How does a nanobody grip a surface where oily side chains lie among acidic and basic ones? Covering the oily groups releases water, but any charge buried along with them needs a partner. That is the problem on this mostly helical face of a DUF982 domain-containing protein from Rhizobium sp. Root1220.

The target sequence is: MRWTAPVAIRIGKRSSEFVHGPDEAIFFLEHRWPCNKGAQFEVARRRCVEAINQLEHPETAREAFIAAADEAKVLA

The starting nanobody is: QVQLQESGGGLVQPGGSLRLSCAASGTPISRLLVGWYRQAPGKERELVASIGTNGWLGYAESVEGRFTISRDNVKNTLYLQMNSLKPEDTAMYYCRDFLTDSWGQGTQVTVSS

Structure prediction before any mutation:
Amino acid sequence: MRWTAPVAIRIGKRSSEFVHGPDEAIFFLEHRWPCNKGAQFEVARRRCVEAINQLEHPETAREAFIAAADEAKVLA
Amino acid sequence: QVQLQESGGGLVQPGGSLRLSCAASGTPISRLLVGWYRQAPGKERELVASIGTNGWLGYAESVEGRFTISRDNVKNTLYLQMNSLKPEDTAMYYCRDFLTDSWGQGTQVTVSS
């Protein structure tokens, strides 16, 4: 399952990375996300799981991931 | 509903190799978002590697280049090939499905000379 357009993020001093779908998004949310996790982080994680389980439209999960990335200041 | 069972842990010397297995039942492993976690004594569990439903691979920086995650959809099994093992890799290793938040029982890996 892939989004129609990837989301560009940059965490720390690493190069920008492109996130192409909810599976990839969950890896960044669970592993590489900054410590100051907020409400949008939790929404994005839930929406990505729902999209993988086909209970939610993938583009809704993309929008939620963008909001989490903006909240965490990692949107590139 | 999904059940996960790890195996393959043991005692190895530094620089050695070990292959962990995680047998899944109840659901095809190709439908799961699965990964390996590890927990050293006194520390929190940390993600080591994951494989997405679409086959995308993620690795912790501490293991990148040394560990390889893979799955066999016929055997319904997740693998972790661990090479160039170091004492700091000593931990209980768990497999987890992120979608159901299911955990295996763990398998101990001890790297000691």

All structures and binding effects here come from a prediction model, not from laboratory tests. Residues are numbered sequentially along each chain, without an antibody numbering scheme. Each mutant is made from the best design so far and compared with it, beginning with the starting nanobody, which the model cannot place confidently on the target.

Does Thr53Ser with Tyr59Leu weaken the interaction? Yes, it is predicted to weaken. Both swaps shrink side chains in the binder's CDR2 loop, removing a methyl group and an aromatic ring. Neither design docks reliably, so contacts cannot explain the decline.

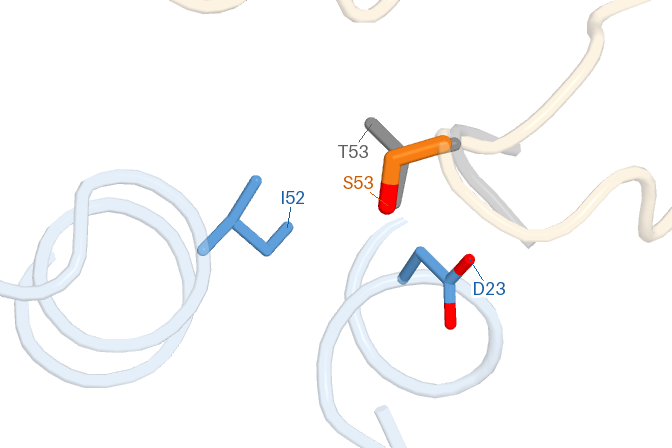
Thr53Ser near target Asp23 and Ile52, with the old side chain gray, the new one orange and target residues blue. Dashes in these pictures mark polar contacts in a single prediction; the description keeps to bonds found in a majority of the models.

What is the binding consequence of Ser50Leu with Leu99Tyr? Predicted binding is about the same. A pose does emerge, with Leu50 in CDR2 against the target's Ile26 and Phe27, and Tyr99 in CDR3 against its Asn53 and Leu55. These contacts bring no clear advantage, and the starting design stays.

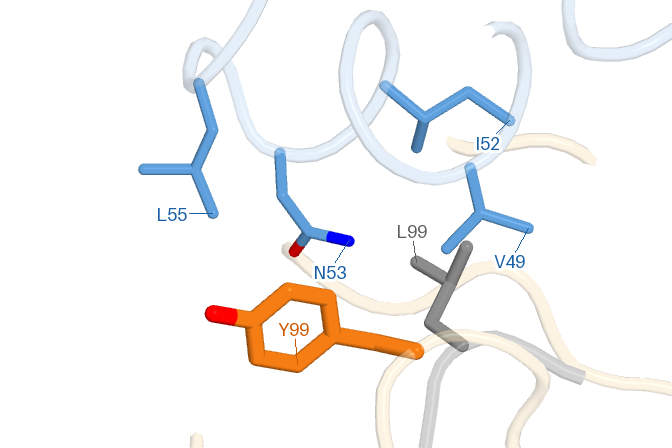
Leu99Tyr beside target Val49, Ile52, Asn53 and Leu55.

Does Leu33Pro with Phe98Leu bring stronger binding? No, modelled binding weakens. Proline restricts the CDR1 backbone, and leucine takes a ring out of CDR3. Either could matter, but there is no dependable pose to judge from.

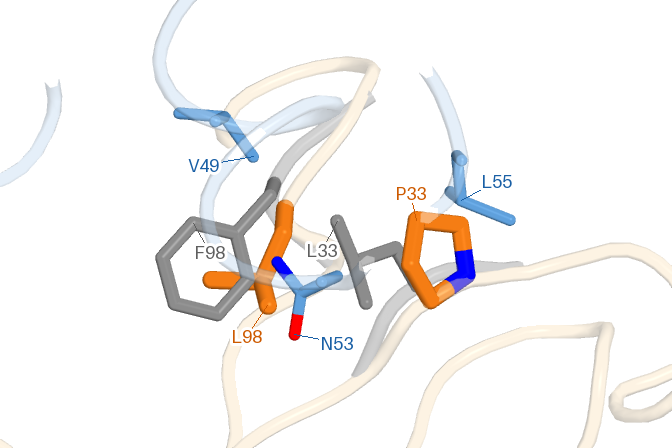
Phe98Leu and Leu33Pro, with old and new binders overlaid, and target Val49, Asn53 and Leu55.

Does binding get worse or better with Asn54His and Leu99Tyr? Worse, the model suggests. Both swaps introduce rings, and the placement remains uncertain. Tyr99 has now appeared with two different companions without a gain, though its own effect is unknown.

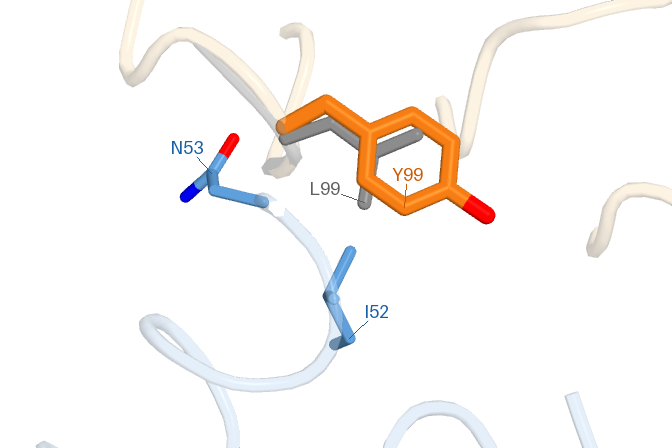
Leu99Tyr, with old and new binders overlaid, near target Ile52 and Asn53.

Does Trp56Tyr leave binding unchanged? No, predicted binding goes down. The complex is unresolved before and after, but this lone CDR2 swap suggests that tryptophan's broader ring system is useful here.

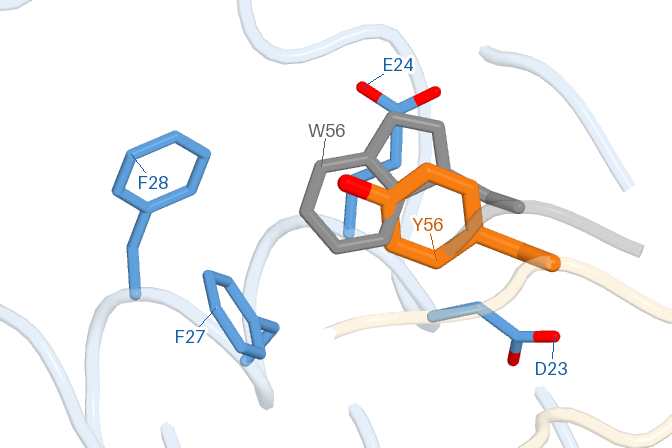
Trp56Tyr near target Asp23, Glu24, Phe27 and Phe28.

Is it true that Gly58Tyr would impair recognition of the target? Not true; predicted recognition improves greatly. Glycine offers no side chain, whereas the new CDR2 tyrosine rests on the target's Phe27, and the binder takes up a defined pose. Covering one aromatic ring with another plausibly supplies an anchor. This mutant becomes the best design so far.

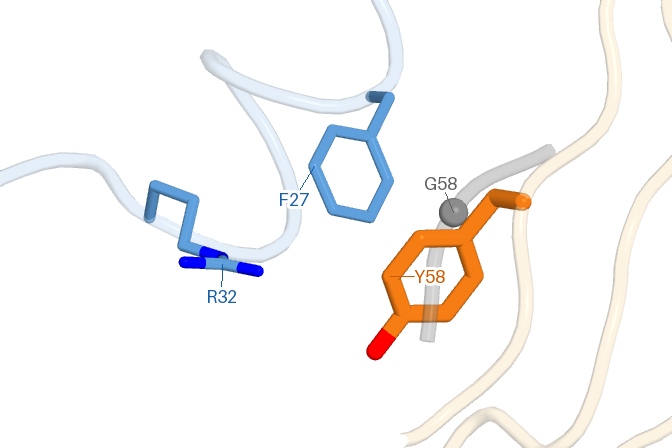
Gly58Tyr with target Phe27 and Arg32.

Does Thr53Val with Leu99Val weaken the interaction? Yes, the model has it weakening sharply. In the best design so far, binder Thr53 hydrogen bonds to the target's Asp23 through both backbone and side chain and touches its Ile52, while binder Leu99 lies against target Val49 and Ile52. Valine lacks the hydroxyl of the first and the reach of the second. The pose is lost, and either swap could be responsible.

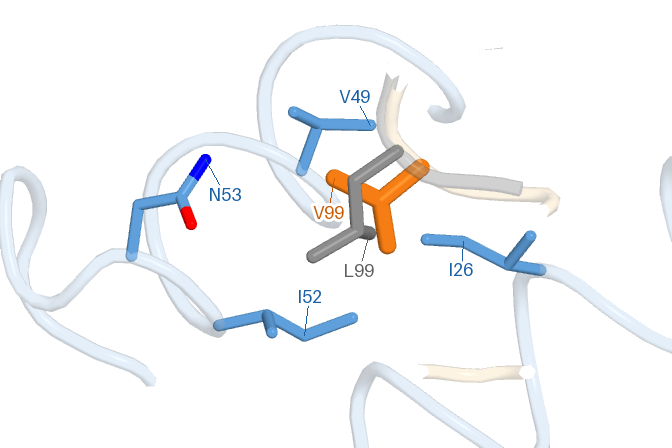
Leu99Val among target Ile26, Val49, Ile52 and Asn53.

What does Thr53Phe alone do to binding? Predicted binding is much reduced. A bulky ring replaces the hydroxyl that bonded to the target's Asp23, and no reliable pose survives. In these surroundings, the ring apparently cannot make up for what threonine provided.

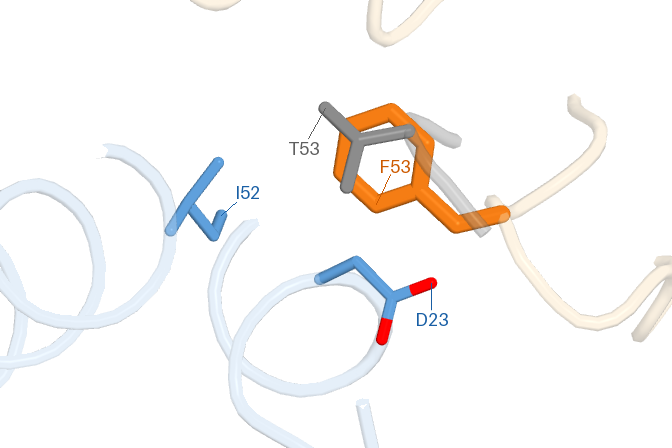
Thr53Phe beside target Asp23 and Ile52.

Does Thr53Phe together with Arg96Lys bring stronger binding? No, computed binding is far weaker, with no settled pose. The binder's Arg96 in CDR3 forms a salt bridge with target Glu30, although it also lies near the like charge of target Arg45. Lysine keeps the charge but changes the geometry. Since Thr53Phe alone is already so costly, this says little about lysine.

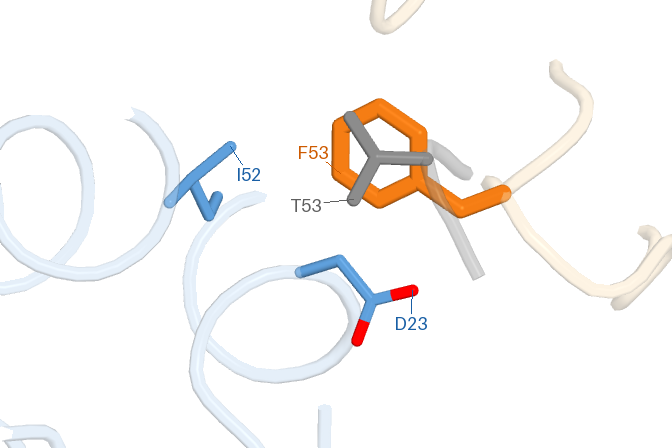
Thr53Phe, from the mutant that also carries Arg96Lys, with target Asp23 and Ile52.

Does binding get worse or better with Thr53Arg and Phe98Leu? Much worse, by the prediction. Arginine might seem a natural partner for the target's Asp23, but it is far longer than threonine. Leucine meanwhile removes the ring with which binder Phe98 covers target Ile26 and Glu30, beside its backbone hydrogen bond to target Arg45. The docking becomes uncertain, and the two effects cannot be separated.

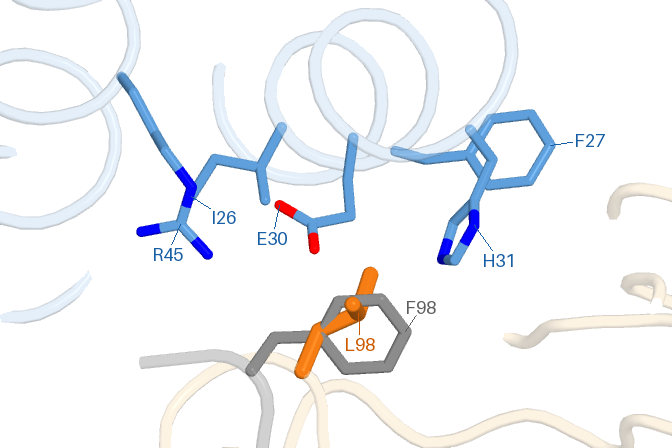
Phe98Leu amid target Ile26, Phe27, Glu30, His31 and Arg45.

Do Leu33Ile and Leu99Ile leave binding unchanged? No, modelled binding falls steeply. Binder Leu33 sits on the target's Ile26, and Leu99 on its Val49 and Ile52. Isoleucine is just as oily but branches closer to the backbone, so the loss of the pose suggests that shape matters at one or both positions.

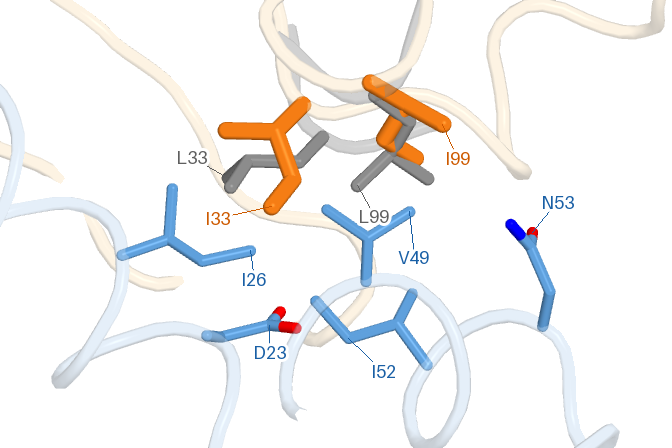
Leu99Ile and Leu33Ile with target Asp23, Ile26, Val49, Ile52 and Asn53.

Is it true that Tyr58Asp with Arg96Pro would impair recognition? True, predicted recognition is severely impaired. Aspartate puts a charge where a ring met the target's Phe27, and proline cannot form the salt bridge to its Glu30. Either change could account for the missing pose.

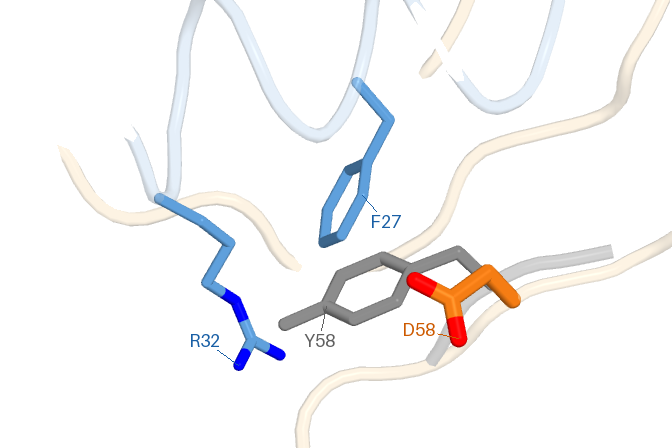
Tyr58Asp, overlaid on the earlier design, with target Phe27 and Arg32.

Does Gly52His with Asn54Lys weaken the interaction? Yes, a large loss is predicted, and the placement becomes unreliable. Binder Gly52 only grazes the target's Asp23, and there may be no room for a ring. Binder Asn54 hydrogen bonds to the backbone of target Met1, and lysine would trade its amide for a positive charge near target Arg2. Both explanations are tentative.

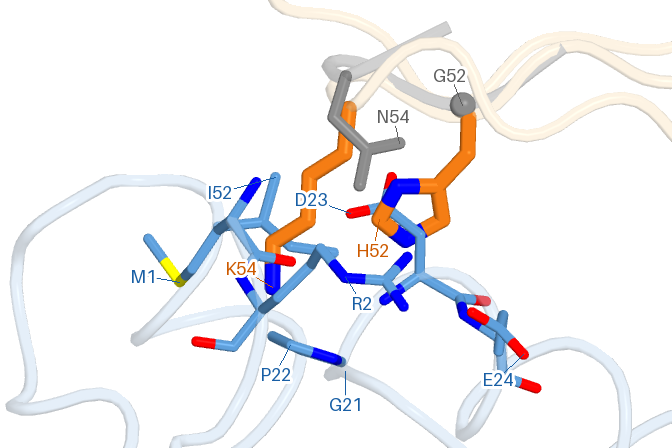
Asn54Lys and Gly52His, overlaid on the earlier design, near target Met1, Arg2, Asp23 and Glu24.

What is the binding consequence of Arg31Asp with Ser50Met? Predicted binding is greatly enhanced. Neither old residue has a lasting target contact, nor does the new Asp31 in CDR1, but Met50 reaches the target's Phe27. Elsewhere, binder Leu33 gains contact with target Asp23, and binder Thr53 loses touch with target Ile52. Methionine's flexible, nonpolar chain may complete the cover over Phe27, though the charge reversal could also contribute. Both swaps are carried forward.

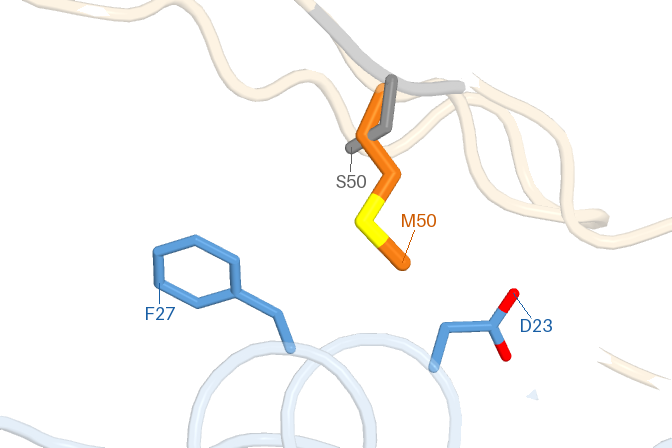
Ser50Met with target Asp23 and Phe27.

Does Tyr58Asp with Phe98Asn bring stronger binding? No, computed binding weakens drastically. Small polar groups replace the binder's ring on target Phe27 and its ring on target Ile26 and Glu30. The pose dissolves, probably because too little nonpolar surface is covered, though neither swap is isolated.

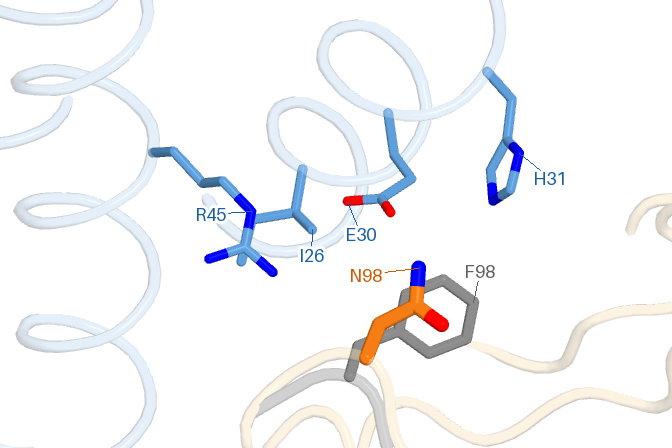
Phe98Asn with target Ile26, Glu30, His31 and Arg45.

Does binding get worse or better with Thr53Phe and Phe98Tyr? Better, according to the model, and both swaps are kept. Tyr98 preserves phenylalanine's contacts and also touches and hydrogen bonds to the target's His31. Phe53 gives up the side-chain hydrogen bond to target Asp23 but keeps the backbone one, and leans on target Asp23 and Ile52. Thr53Phe fared badly before, so its effect may depend on Asp31, Met50 or Tyr98, or the tyrosine may simply outweigh its cost.

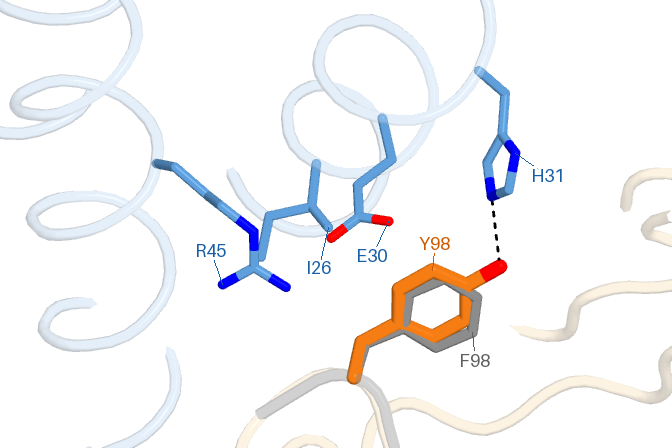
Phe98Tyr with target Ile26, Glu30, His31 and Arg45.

This mutant is the best overall, with a confidently modelled interface and far better predicted binding than the start. It carries Arg31Asp, Ser50Met, Thr53Phe, Gly58Tyr and Phe98Tyr.

Its sequence is: QVQLQESGGGLVQPGGSLRLSCAASGTPISDLLVGWYRQAPGKERELVAMIGFNGWLYYAESVEGRFTISRDNVKNTLYLQMNSLKPEDTAMYYCRDYLTDSWGQGTQVTVSS

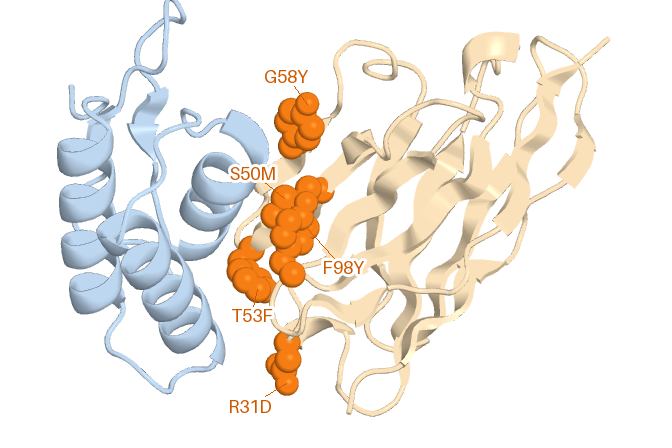
The final complex, with the target pale blue, the binder pale orange and side chains that differ from the start as orange spheres.

What, then, does this target want from a binder? The predictions favor aromatic and nonpolar cover for its Phe27, supplied by binder Tyr58, Met50, Trp56 and framework Leu47, with Tyr58 the best-supported gain. They favor leucines at binder positions 33 and 99, against target Ile26 and against Val49 and Ile52 respectively. At position 98 they favor a ring, whose hydroxyl can join the binder's framework Tyr37 in hydrogen bonding to target His31.

The preferred designs also keep binder Arg96 paired with target Glu30, and backbone hydrogen bonds from binder positions 53 and 98 to target Asp23 and Arg45. Position 53 takes threonine, or phenylalanine in the final surroundings. With the caution that most of these swaps came in pairs, the predictions argue against small polar replacements for the rings at binder positions 58 and 98, branching near the backbone at 33 and 99, proline at 96, and added bulk or positive charge at 52 and 54.